The target is a DUF2147 domain-containing protein from Rhodobacterales: MLALPVQADVVHGVWQTQPDDKGQIGHVRISDCGAALCGTIVRAYDKTGNEITTKNVGKQIVSKMTPTAGGAYEGRVLVPKFNRSLNGKMEVKGKRLKISGCLLGICNSRTWIRVN

The starting antibody Fv, numbered sequentially along each chain: VH: EVKLQESGPGLVAPSQSLSITCTVSGFSLTSYNVNWVRQPPGKGLEWLGMIEYDGDTYYNSALKSRLSISKDNSKSQVFLKMNSLQTDDTARYYCARDAGDDDSGVMLYWGQGTSVTVSS VL: DIELTQSPASLAVSLGQRATISCRASKSLDNEFFIELFWYQQKPGQPPKLLIYLASYRFSGVPDRFWGSGSGTDFTLNIHPVEEEDAATYYCQHAGSSPYTFGAGTKLEIK

Predicted structure:
Amino acid sequence: MLALPVQADVVHGVWQTQPDDKGQIGHVRISDCGAALCGTIVRAYDKTGNEITTKNVGKQIVSKMTPTAGGAYEGRVLVPKFNRSLNGKMEVKGKRLKISGCLLGICNSRTWIRVN
Amino acid sequence: EVKLQESGPGLVAPSQSLSITCTVSGFSLTSYNVNWVRQPPGKGLEWLGMIEYDGDTYYNSALKSRLSISKDNSKSQVFLKMNSLQTDDTARYYCARDAGDDDSGVMLYWGQGTSVTVSS
Amino acid sequence: DIELTQSPASLAVSLGQRATISCRASKSLDNEFFIELFWYQQKPGQPPKLLIYLASYRFSGVPDRFWGSGSGTDFTLNIHPVEEEDAATYYCQHAGSSPYTFGAGTKLEIK
């Protein structure tokens, strides 16, 4: 009887971002990248829900995420606007993913919702 | 204690090149970015460029054909070179360090600046 | 490139009154997490000093009479009550993506 593979990390999957200034949202796929977790924008949608093509699709916006105490992760986040790299955190709570960016000792967060 | 100190030629003739050295102490150039900013007499601040901890450089788009920024991490020195000087390049030249954490562009620690006069 | 427009170019304010300095950006300085705007104070013969970071956070040692506000493209620096040592030039700066730009500055005089 073959043993089942180790379960994929609970953070794996596709997550929907919060709307930006224009009401646009993205779908971000989180998966393994070497020993860490990475997240890439795979689709984007306008405020009416229509899929759109932007230069941000294909960008890796979460990288180098490694586990910390309490089931959270620390690594890097890239804000596509201004191409700004920040220290980042993420933590799964059910179908919600809390993504935090930190700058100058201040951390702010956004909530992404599981799609898949 | 974080310190930055600029050293430059003082007086330069038009069409010549400017070289300014920023000597730093209290931190490693492999961990922080350093910006260059100038201020003409009686006028505002103008960002010239920066060198990142990993050696990548960025320049003010209006000046980039004349600017070069480099560093020597082991000597704790950052260098600004500007070619083809004109009289309107007369200014006080500052180097400034960011706050760390890849936070380029915010300028937390400043040197006292060095005055450069371009005069024929 | 992002341009910053400060107004007024200069103002004179009586001791104890409020000074209000505006900075307008050519495009929004908000990102997902932060507002990429900074304020500096420069007194004569001195290098600039960071005063406000991320639009509204006072840097260490900055008195409570200074506060920043705004988002998107419109920002203000307020000083109340104005004191004699506040005579200086104030600059806004964005620090999101290069090139980083400064506003032209606002000179505050005490009348």

Every structure and outcome here is a computed prediction, not a laboratory measurement.

## Variant 1: VL 32 and 33

Problem: In CDR-L1, VL Glu32 grazes target Val79 and Arg110, while VL Phe33 lies across the target's strands, touching Val77, Val79, Leu86, Ile99 to Gly101, and Asn108 to Arg110. Would p.Glu32Lys with p.Phe33Thr help or hurt?

Solution: The pair is predicted to hurt badly, and no reliable binding pose emerges. Losing the ring is a plausible cause, though the charge reversal may contribute.

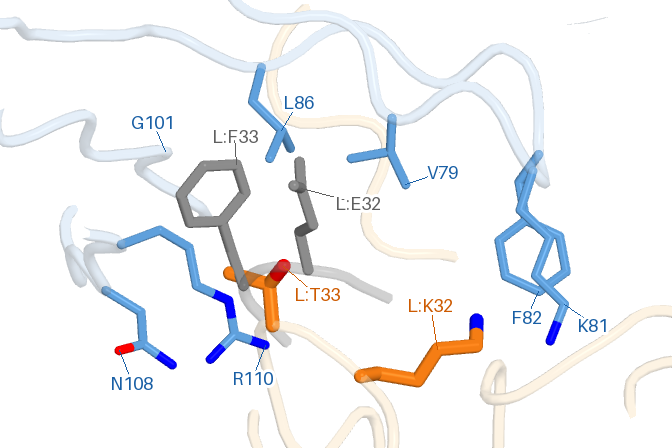
VL p.Glu32Lys and p.Phe33Thr near target Val79 and Arg110, with old side chains gray, new ones orange and target residues blue. Throughout, dashed lines are the polar contacts of just the one model drawn; the description keeps to bonds found in a majority of the models.

## Variant 2: VL 53

Problem: Framework residue VL Tyr53 rests against target Leu104 and Ile106. Is p.Tyr53His an improvement over the parent?

Solution: No, it is a predicted step backward. Histidine keeps both contacts, but VH Ser104 loses its backbone hydrogen bond to target Arg84. A smaller, more polar ring probably suits these hydrophobic partners less.

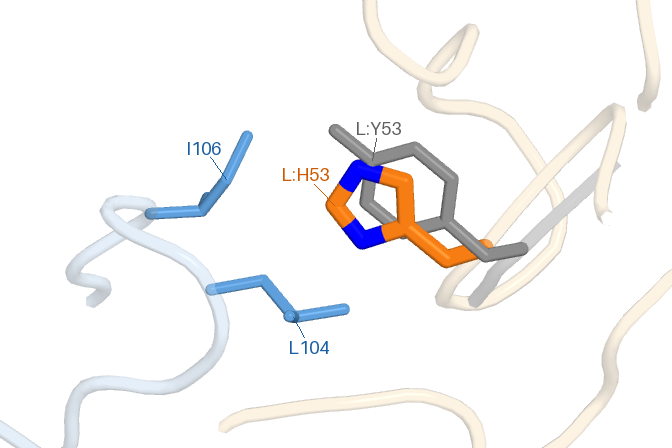
VL p.Tyr53His beside target Leu104 and Ile106.

## Variant 3: VL 33

Problem: Besides covering the strands, VL Phe33 makes a backbone hydrogen bond to target Asn108. If we make p.Phe33Ser alone, do we lose affinity?

Solution: Yes, predicted affinity falls sharply. The antibody has no dependable placement, suggesting that the broad ring anchors it.

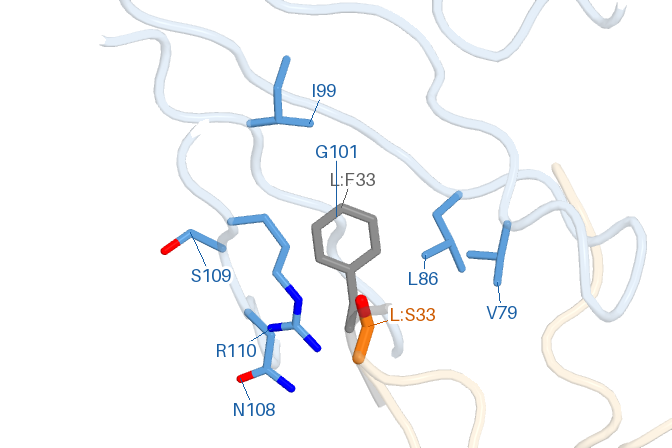
VL p.Phe33Ser near target Leu86, Ile99 and Asn108.

## Variant 4: VL 34

Problem: VL Phe34 contacts target Leu86, Gly101 to Leu103, Ile106 and Asn108. Would p.Phe34Asn likely compromise the binder's hold?

Solution: Yes, the modelled hold weakens. Asparagine only skims the patch, apparently too small and polar to cover it. VH Ala99 also leaves target Leu104, and VL Asp30 loses its backbone bond to target Lys81.

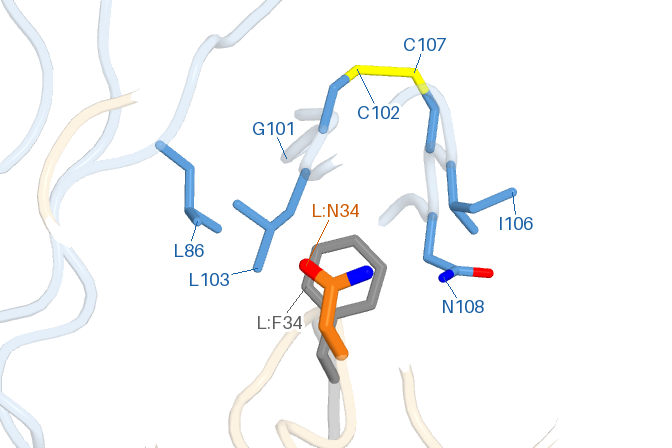
VL p.Phe34Asn near target Leu86, Leu103 and Ile106.

## Variant 5: VL 57

Problem: VL Tyr57, in CDR-L2, leans on target Ile106. Tell me whether p.Tyr57Glu compromises binding.

Solution: Yes, predicted binding suffers. Glutamate hardly reaches the isoleucine, and VL Phe33 loses contact with target Arg110. A carboxylate presumably cannot replace the ring's nonpolar surface.

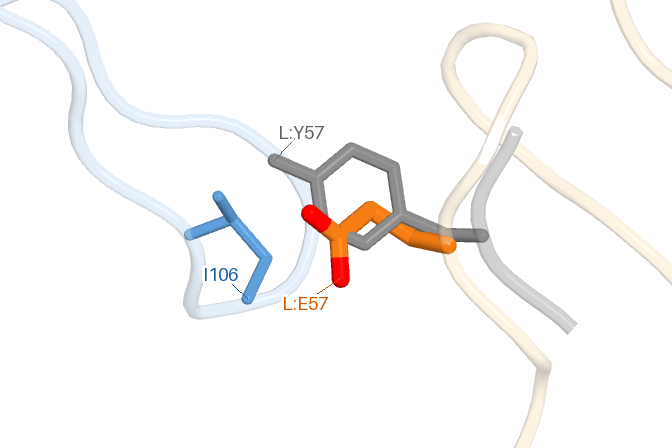
VL p.Tyr57Glu beside target Ile106.

## Variant 6: VL 33

Problem: The partners of VL Phe33 include target Val79, Leu86 and Ile99. Is it correct to say that p.Phe33Gln outperforms the parent?

Solution: No, it is predicted to underperform severely, with no trustworthy pose. Glutamine is longer than serine, but its amide seems a poor match for this hydrophobic patch.

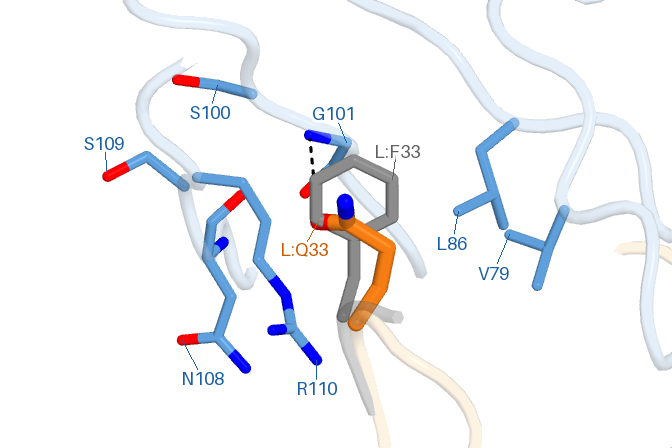
VL p.Phe33Gln near target Val79, Leu86 and Asn108.

## Variant 7: VL 53

Problem: Would VL p.Tyr53Asp, replacing the ring against target Leu104 and Ile106, help or hurt?

Solution: It hurts greatly in the prediction, leaving the pose uncertain. Histidine retains a ring, whereas aspartate probably both sacrifices packing and puts charge beside hydrophobic side chains.

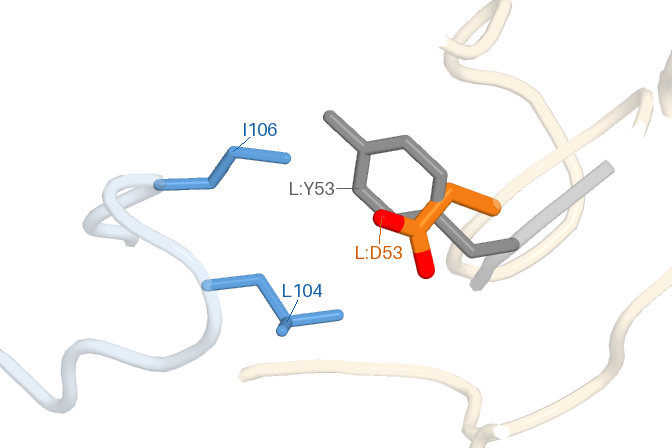
VL p.Tyr53Asp beside target Leu104 and Ile106.

## Variant 8: VL 31

Problem: VL Asn31, in CDR-L1, touches target Val79. Does p.Asn31Phe improve on the parent?

Solution: No, computed binding is worse. The ring adds target Phe82, and some packing appears elsewhere, but the losses include the VH Asp102 salt bridge to target Arg76 and the VL Asp30 backbone bond to target Lys81. The bulk may shift the interface.

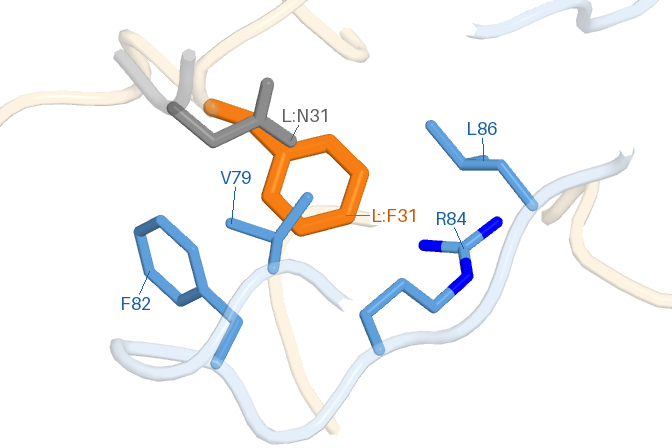
VL p.Asn31Phe near target Val79 and Phe82.

## Variant 9: VL 57

Problem: If we make VL p.Tyr57Gly, removing the side chain that meets target Ile106, do we lose affinity?

Solution: Yes, expected affinity falls. Glycine makes no lasting contact, VL Phe33 loses target Leu86, and VL Phe34 loses target Ile106. As with glutamate, the missing ring may unsettle packing beyond its own.

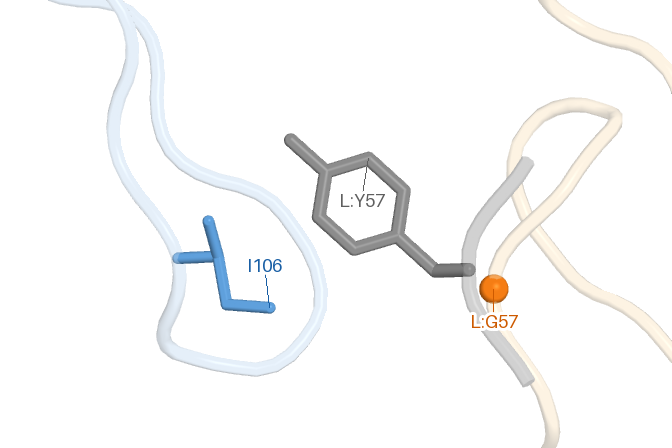
VL p.Tyr57Gly beside target Ile106.

## Variant 10: VH 102 and VL 30

Problem: VH Asp102, in CDR-H3, forms a salt bridge with target Arg76, and VL Asp30 makes a backbone hydrogen bond to target Lys81. Would VH p.Asp102Val with VL p.Asp30Glu likely compromise the hold?

Solution: Yes, the predicted hold loosens. Valine touches the arginine without pairing with its charge, and glutamate merely brushes target Lys81 and Phe82. Either lost bond could be responsible.

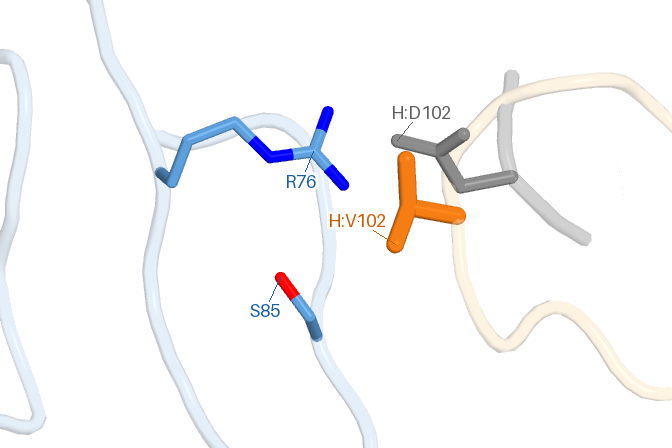
VH p.Asp102Val near target Arg76 and Ser85.

## Variant 11: VL 28 and 30

Problem: VL Ser28 and Asp30 both make backbone hydrogen bonds to target Lys81. Tell me whether p.Ser28Gln with p.Asp30Gln compromises binding.

Solution: No, predicted binding is about the same, and the parent stays. Both bonds disappear, but VL Gln28 hydrogen-bonds to target Asp21, and contacts shuffle elsewhere. Gains may roughly offset losses.

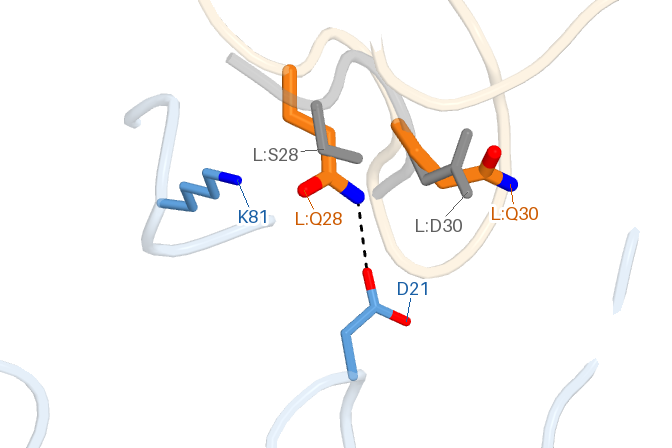
VL p.Ser28Gln and p.Asp30Gln near target Asp21 and Lys81.

## Variant 12: VL 33

Problem: VL Phe33 covers the strand surface around target Gly101. Is it correct to say that p.Phe33Arg outperforms the parent?

Solution: No, it underperforms in the prediction, though less severely than serine or glutamine. Arginine keeps target Val79 and Leu86 and hydrogen-bonds to target Asn108, so its long chain may partly imitate the ring. Despite new packing elsewhere, CDR-H3 loses bonds to target Arg76 and Arg84.

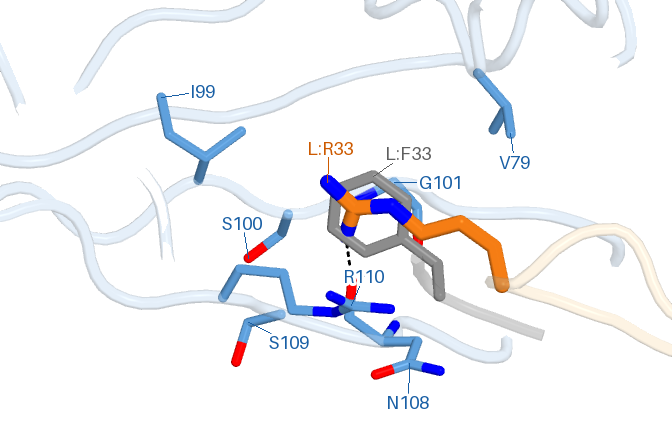
VL p.Phe33Arg near target Val79, Gly101 and Asn108.

## Variant 13: VH 103

Problem: VH Asp103, in CDR-H3, only grazes target Arg84. Would p.Asp103Glu help or hurt?

Solution: It is predicted to help, and this variant becomes the parent. Glutamate lies against target Leu103 and hydrogen-bonds to the backbone of target Leu104. The extra methylene probably supplies the reach while preserving the charge.

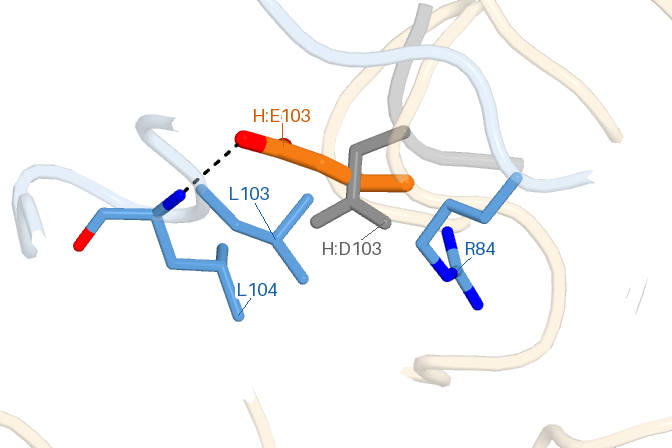
VH p.Asp103Glu near target Arg84, Leu103 and Leu104.

## Variant 14: VH 101 and VL 31

Problem: VH Asp101, in CDR-H3, has no stable target contact, and VL Asn31 touches target Val79. Is VH p.Asp101Tyr with VL p.Asn31Thr an improvement over the new parent?

Solution: Yes, it is a predicted improvement, and both mutations carry forward. Tyrosine brushes target Arg76 and threonine contacts target Val79 and Phe82, while VH Ala99 leaves target Leu104. Threonine may add packing without phenylalanine's bulk, but neither mutation can be credited separately.

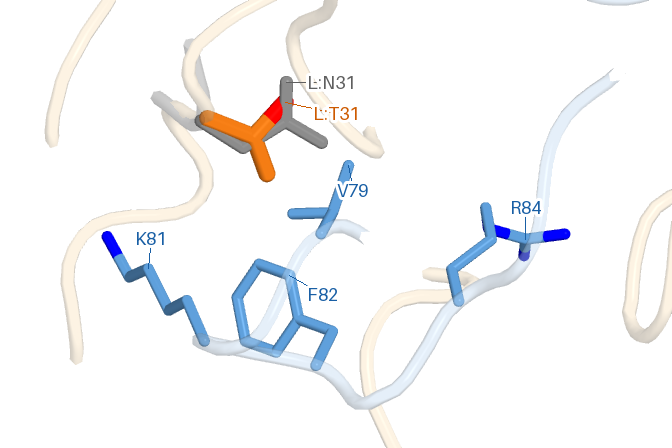
VL p.Asn31Thr near target Val79, Lys81 and Phe82.

## Variant 15: VL 97

Problem: VL Ser97, in CDR-L3, lightly touches target Phe82. If we make p.Ser97Asp, do we lose affinity?

Solution: No, we gain predicted affinity, and this variant becomes the parent. Aspartate settles against target Phe82, VL Thr31 reaches target Lys81, and VL Tyr53 hydrogen-bonds to the target Leu104 backbone, although VL Ala95 loses a backbone bond to target Arg84. The target's basic residues in this region may favor an acid, but no new salt bridge appears.

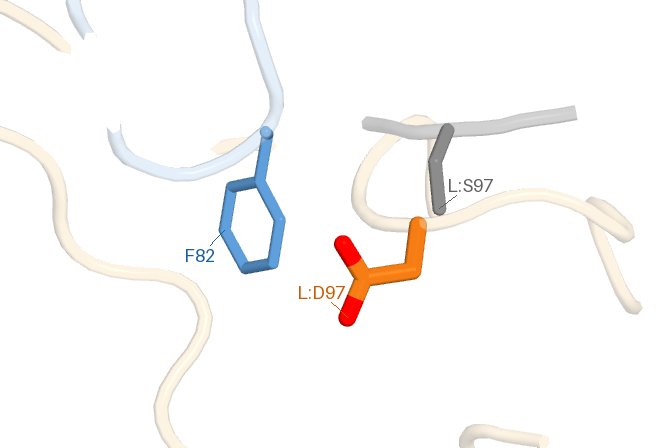
VL p.Ser97Asp beside target Phe82.

## Variant 16: VL 33

Problem: VL Phe33 still spans the strands around target Leu86 and Gly101. Would p.Phe33Ser likely compromise this parent's hold?

Solution: Yes, the modelled hold weakens greatly, so the parent stays. Serine keeps the backbone bond to target Asn108 but none of the packing, and VL Glu32 no longer rests on target Arg110. The gains elsewhere apparently cannot replace the ring.

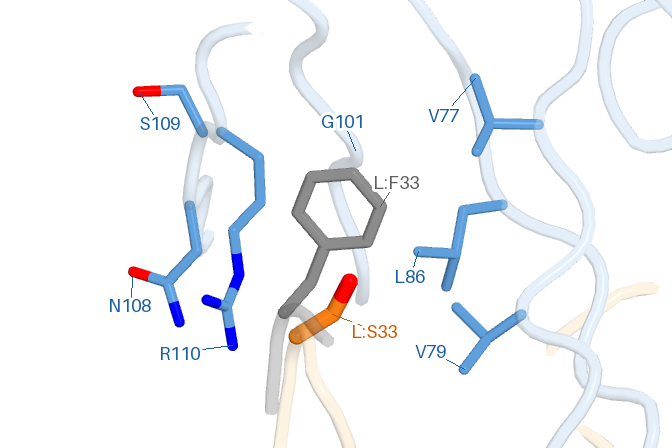
VL p.Phe33Ser near target Val77, Leu86 and Asn108.

## What the target wants

The best design is variant 15, predicted to bind far better than the start. It carries VH p.Asp101Tyr and p.Asp103Glu with VL p.Asn31Thr and p.Ser97Asp: VH: EVKLQESGPGLVAPSQSLSITCTVSGFSLTSYNVNWVRQPPGKGLEWLGMIEYDGDTYYNSALKSRLSISKDNSKSQVFLKMNSLQTDDTARYYCARDAGYDESGVMLYWGQGTSVTVSS VL: DIELTQSPASLAVSLGQRATISCRASKSLDTEFFIELFWYQQKPGQPPKLLIYLASYRFSGVPDRFWGSGSGTDFTLNIHPVEEEDAATYYCQHAGDSPYTFGAGTKLEIK

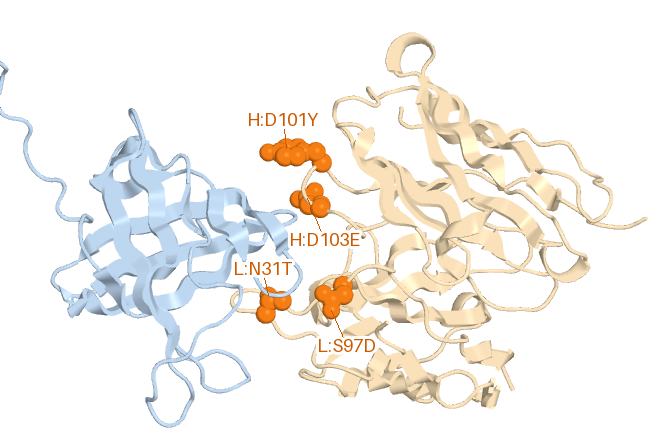
The whole final complex, with the target pale blue, the binder pale orange and side chains that differ from the start as orange spheres.

The predictions favor aromatic rings on the target's hydrophobic surface: VL Phe33 across the strands, VL Phe34 beside it, and VL Tyr53 and Tyr57 around target Leu104 and Ile106.

Around this core, they favor glutamate at VH 103 to reach the target Leu104 backbone, aspartate at VL 97 beside target Phe82, and VL Thr31 together with VH Tyr101. The best design also keeps salt bridges from VH Asp102 to target Arg76 and from VL Glu36 to target Arg84, though neither is tested alone. VL 28 and 30 tolerate a pair of glutamines.

The predictions argue against small, polar or charged replacements for the core rings, and against a bulky ring at VL 31, where added packing comes with the loss of established polar bonds.